Researcher: The target is a putative toxin-antitoxin system toxin component, PIN family: MKVTVDTNFLISATQWDYSVAHKLLKKFILSDAKIFITQDILDETAEVLERDFEYSKNEAKNIIEKILLFAKLIEPKQKVEIIKDDPDDNKVIECAIEPSSHYIVTYDGHLLKLKEYKGIKIMKPEGILRSFSH

The starting antibody Fv, numbered sequentially along each chain, is: VH: QVQLQETGGGLVQPGGSMKISCVTSGFTFSIYYMSWVRQSPGKGLEWVAEIRNRAQGYTTYYAPSVKGRFTVSRDDSQNMVYLQMNNLRAEDTGIYYCAQIEPLLRYFEYWGQGTTVTVSS VL: DIVLTQTPLTLPVSPGQRATISCRASQSLLDDGVNELNWYQQKPGQPPKLLVHAASKLASGVPARFSGSGSGTDFTLTIHPVEPEDFATYYCQQSYSETKTFGGGTKLEIK

Modeller: All structures and outcomes here are predictions from a structural model, likely but unverified by measurement.

Researcher: What about heavy I31V, L105E and R106N with light D31N? Heavy I31 touches target Y55 and I63, heavy L105 touches target K26 and L30, and heavy R106 forms a salt bridge with target D17. Light D31 has no steady contact.

Modeller: The variant ranks worse. Valine keeps isoleucine's contacts, but the salt bridge goes and glutamate leaves target L30. Either loss could matter.

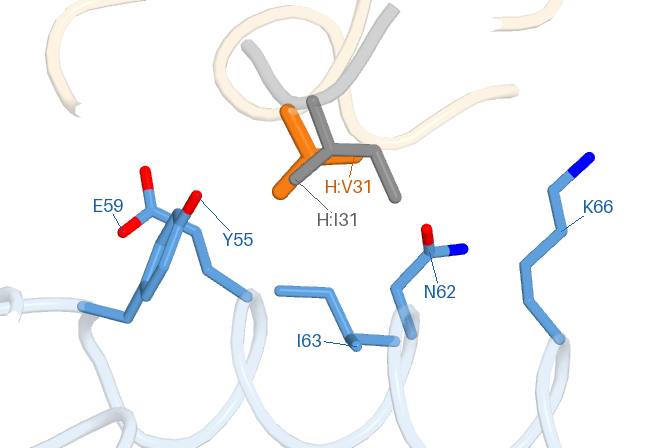
Heavy I31V near target Y55 and I63, with old side chains gray, new ones orange and target residues blue. In every panel, a dashed line is a polar contact in that particular model; a bond that most other predictions lack is treated as absent in the text.

Researcher: And heavy L105F alone, in CDR-H3?

Modeller: Computed binding goes up sharply, making this the best design so far. Phenylalanine keeps target K26 and L30 and adds I29, probably covering this hydrophobic stretch of helix more fully.

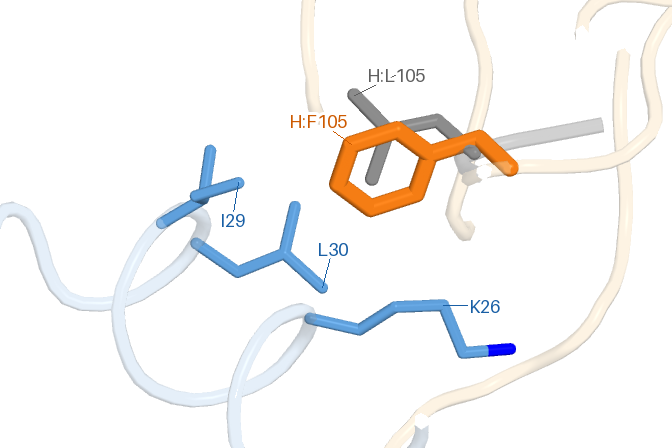
Heavy L105F beside target K26, I29 and L30.

Researcher: Next come heavy Y32I, L104M and F105L with light G33R. Heavy Y32 hydrogen-bonds to target K66, heavy L104 meets target H22, L25 and K26, and light G33 grazes target K27.

Modeller: This ranks worse. Methionine keeps similar packing and arginine reaches target F132, but the K66 bond disappears. Undoing the helpful phenylalanine is a likely contributor.

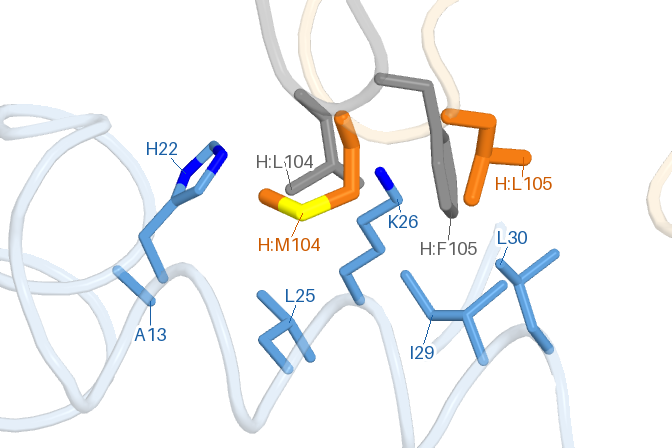
Heavy L104M and F105L near target H22, K26, I29 and L30.

Researcher: What does heavy A55P do in CDR-H2, where alanine rests against target F53?

Modeller: The ranking holds about level, so alanine stays. Proline adds target Y55, while neighbours lose polar contacts with target E59 and D17, perhaps cancelling the gain.

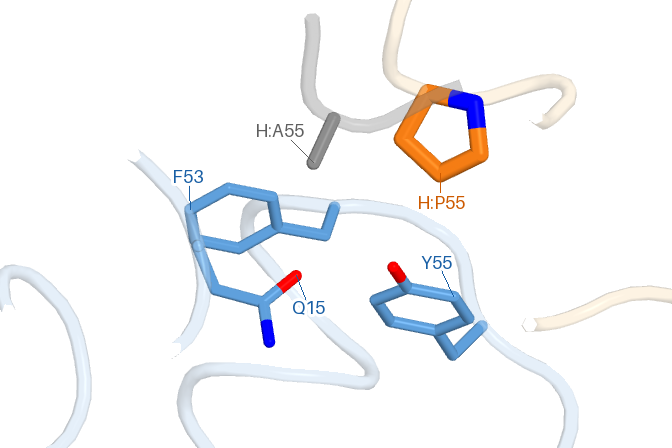
Heavy A55P beside target F53 and Y55.

Researcher: Consider heavy Q56N and L104I with light D32Y and S97T. Heavy Q56 hydrogen-bonds to target D17, and heavy L104 lies against target H22, L25 and K26. Light D32 touches target K23, K27 and L129, while light S97 has no steady partner.

Modeller: It ranks better and becomes the best design so far. Isoleucine reaches target I29 and F70, and asparagine bonds to the backbone of target Q15. Tyrosine still covers target K23 and L129, without aspartate's salt bridge. Better hydrophobic packing may explain the gain, though no single replacement can take credit.

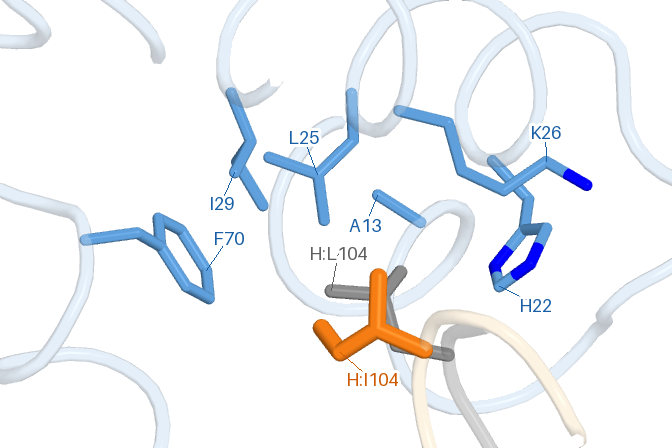
Heavy L104I among target H22, K26, I29 and F70.

Researcher: Suppose heavy I104R replaces that isoleucine, which contacts target K26, I29 and F70.

Modeller: Computed binding goes down steeply. Only the backbone bond to target H22 survives. A positive charge probably suits neither the hydrophobic residues nor the nearby lysine.

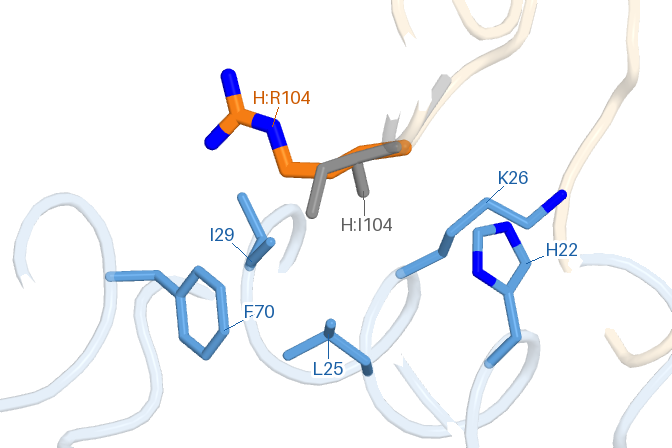
Heavy I104R near target K26, I29 and F70.

Researcher: How about heavy I31A and F105W with light Y32F and A54G? Heavy I31 touches target Y55, E59, N62 and I63, and light A54 touches target L30. The two rings cover target K26, I29 and L30, and K23 and L129, respectively.

Modeller: That variant ranks worse. Both new rings keep their partners, but alanine loses target E59 and N62, and glycine loses L30. Shrinking those side chains may be the cost.

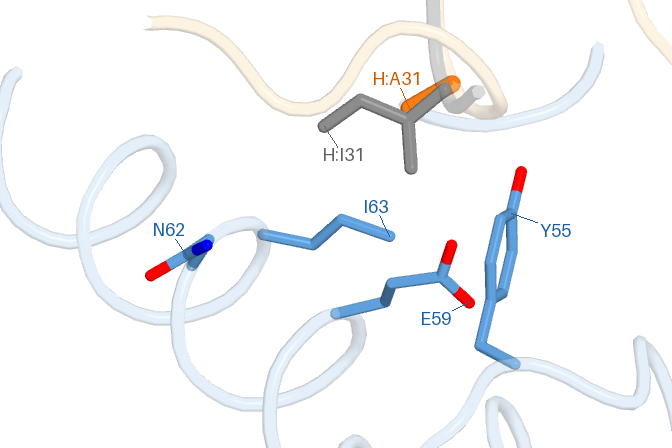
Heavy I31A near target Y55, E59, N62 and I63.

Researcher: Now take heavy R52T and F105K with light D31Q and E36D. Heavy R52, light D31 and light E36 form salt bridges with target D17, K23 and K26, respectively, and heavy F105 covers the hydrophobic patch.

Modeller: The result ranks far worse. Only the K26 bridge remains, and the new lysine hardly meets the patch. Lost charge pairs and lost packing plausibly add up.

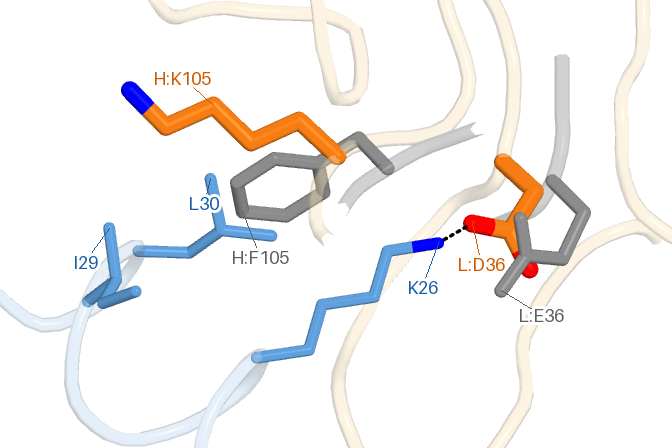
Heavy F105K and light E36D near target K26, I29 and L30.

Researcher: What if heavy Y32F removes the hydroxyl that bonds to target K66?

Modeller: Computed binding is essentially unchanged, and tyrosine stays. The ring still lies against K66, suggesting the hydrogen bond is dispensable.

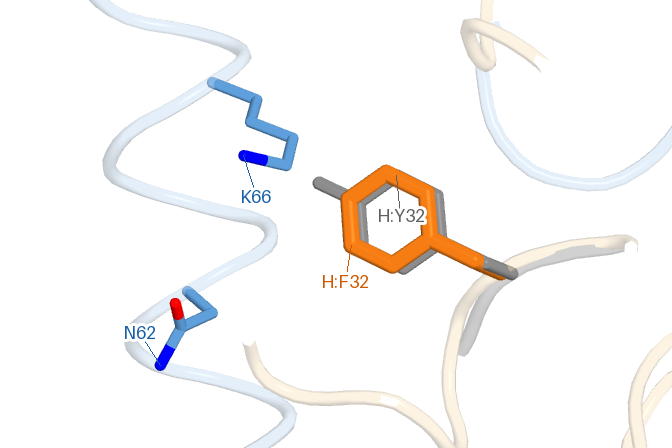
Heavy Y32F beside target N62 and K66.

Researcher: And heavy A55P in the present design, where alanine touches target Y55?

Modeller: It ranks about the same and is not kept. Proline contacts both target F53 and Y55, but the extra contact apparently adds little.

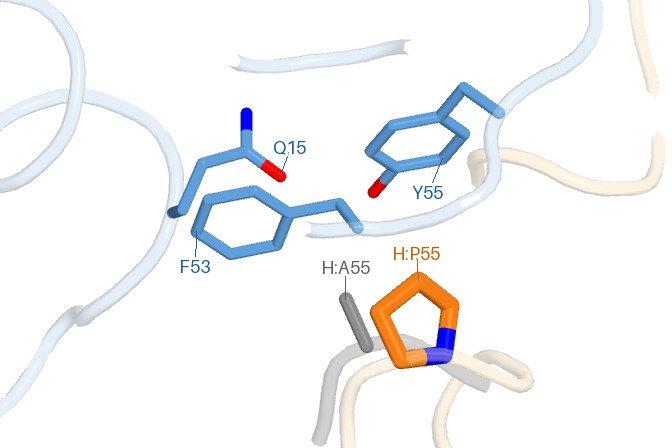
Heavy A55P next to target F53 and Y55.

Researcher: What follows from heavy I104L and R106L with light S95G and T97S? Heavy I104 touches target K26, I29 and F70, heavy R106 pairs with target D17, and neither light residue makes steady contact.

Modeller: The ranking barely moves, so none is kept. Heavy L104 trades target F70 for L25. Heavy L106 rests against target D17, which gains a hydrogen bond from heavy Y33, possibly offsetting the lost salt bridge.

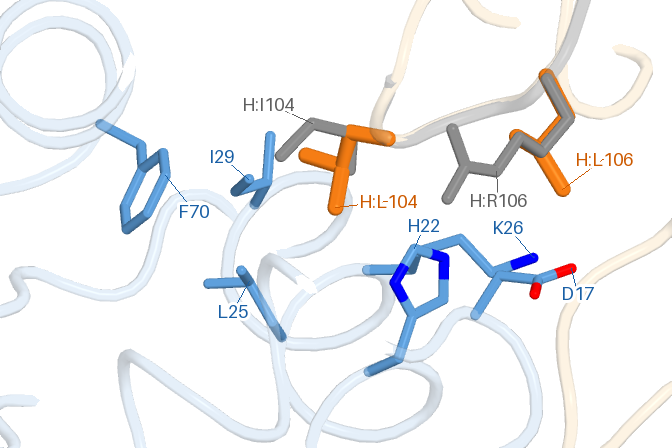
Heavy I104L and R106L near target D17, L25, I29 and F70.

Researcher: Another variant combines heavy R54H and R106N with light Y32Q and V34D. Heavy R54 bonds to the backbone of target E54, and heavy R106 pairs with target D17. Light Y32 covers target K23 and L129, and light V34 touches target L30.

Modeller: Computed binding goes down. The heavy replacements lose E54 and D17, glutamine leaves L129, and aspartate puts a charge against hydrophobic L30. Any of these could contribute.

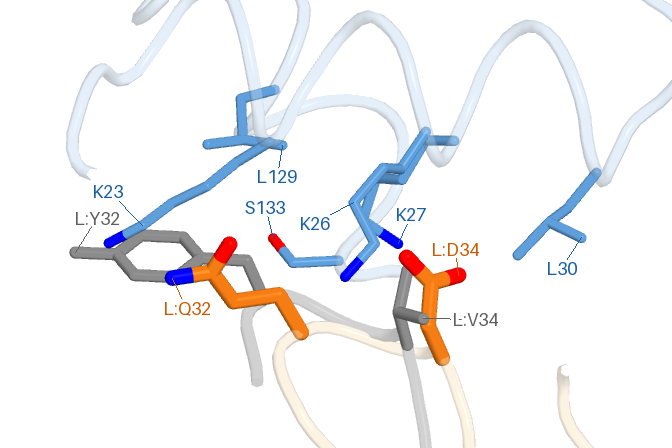
Light Y32Q and V34D near target K23, L30 and L129.

Researcher: Does heavy Y32H, at the tyrosine contacting target K66, change anything?

Modeller: It ranks about level, leaving tyrosine in place. Histidine also hydrogen-bonds to K66, so this position seems to accept several rings.

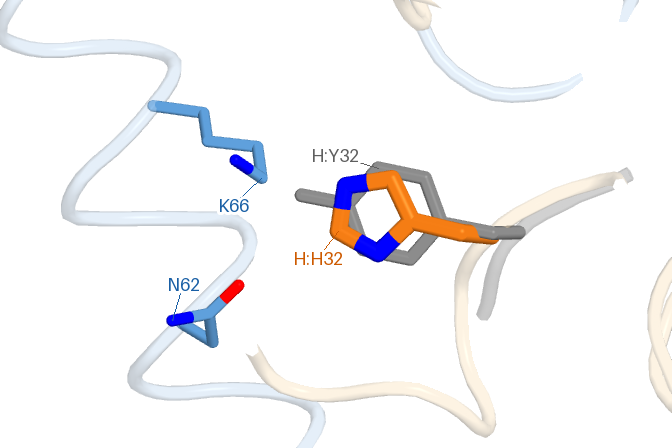
Heavy Y32H beside target N62 and K66.

Researcher: What about heavy N53L, A55P and R106L with light Y96L? Heavy N53 and A55 contact target Y55, the former through a hydrogen bond. Heavy R106 pairs with target D17, and light Y96 has no steady partner.

Modeller: Computed binding goes up, giving a new best design so far. Proline spans target F53 and Y55, while heavy L53 only brushes Y55. Heavy L106 touches target D17, and heavy Y33 bonds to it. Proline alone made no clear difference, and these contacts leave the gain unexplained.

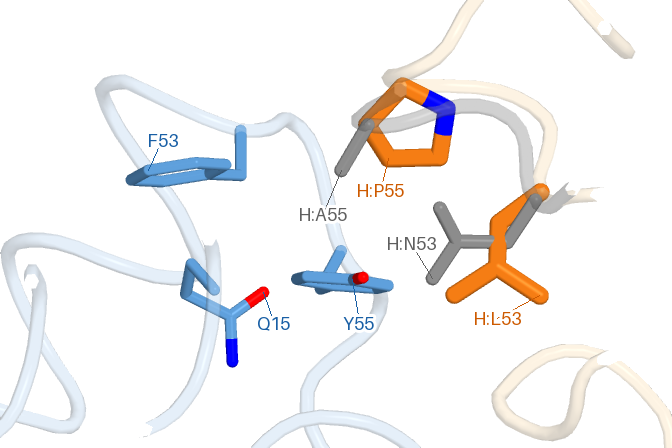
Heavy A55P and N53L near target F53 and Y55.

Researcher: Then there are heavy Y33L, F105L and L106F with light Y32W. Heavy Y33 and L106 contact target D17, heavy F105 covers target K26, I29 and L30, and light Y32 meets target K23, K27 and L129.

Modeller: This one ranks worse. Heavy F106 adds target Y18 and H22, and tryptophan shifts toward target R130. However, the D17 hydrogen bond goes and heavy L105 misses target I29, losses that may outweigh the additions.

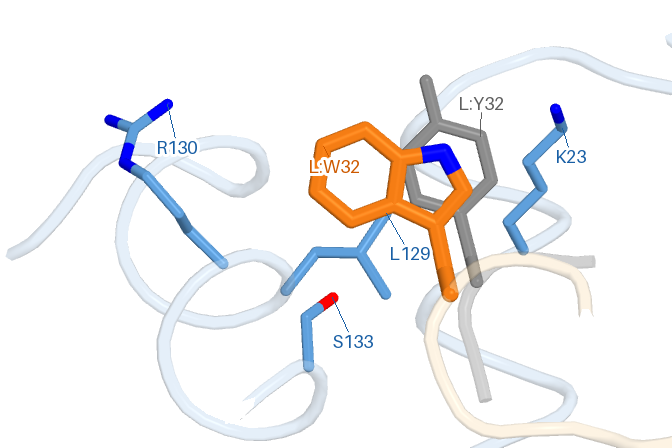
Light Y32W near target K23, L129 and R130.

Researcher: And heavy F105D alone, replacing the ring on target K26, I29 and L30?

Modeller: Computed binding goes down. Aspartate only grazes K26 and abandons I29 and L30, so an opposite charge appears a poor substitute for hydrophobic cover.

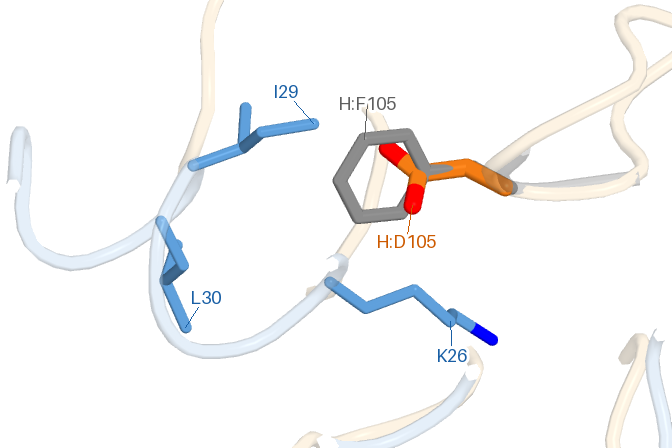
Heavy F105D near target K26, I29 and L30.

Researcher: Which design is best overall?

Modeller: It carries heavy N53L, A55P, Q56N, L104I, L105F and R106L with light D32Y, Y96L and S97T. It ranks far better than the start, and its predicted interface is confident.

Its sequence is: VH: QVQLQETGGGLVQPGGSMKISCVTSGFTFSIYYMSWVRQSPGKGLEWVAEIRLRPNGYTTYYAPSVKGRFTVSRDDSQNMVYLQMNNLRAEDTGIYYCAQIEPIFLYFEYWGQGTTVTVSS VL: DIVLTQTPLTLPVSPGQRATISCRASQSLLDYGVNELNWYQQKPGQPPKLLVHAASKLASGVPARFSGSGSGTDFTLTIHPVEPEDFATYYCQQSLTETKTFGGGTKLEIK

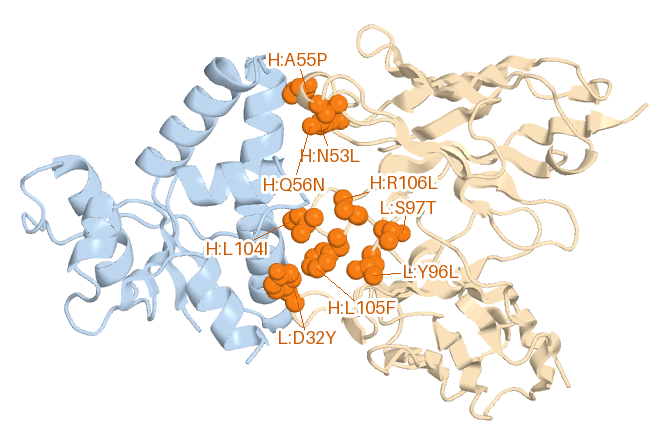
The final complex, with the target pale blue, the binder pale orange and changed side chains as orange spheres.

Researcher: What does this target want from a binder?

Modeller: The predictions most clearly favor hydrophobic cover of target K26, I29, L30 and F70, with phenylalanine at heavy 105 and isoleucine or leucine at heavy 104. They disfavor charge at either position.

Around that core, the favored design has heavy I31 against target Y55 and I63, a ring at heavy 32 against target K66, and light Y32 against target L129. Light V34 and A54 flank target L30. Heavy R52 and Y33 engage target D17, heavy R54 bonds to the backbone of target E54, and light D31 and E36 pair with target K23 and K26. Heavy 106 tolerates arginine or leucine. Shrinking the packing residues or removing several polar partners at once looks best avoided, though that evidence comes from combined replacements.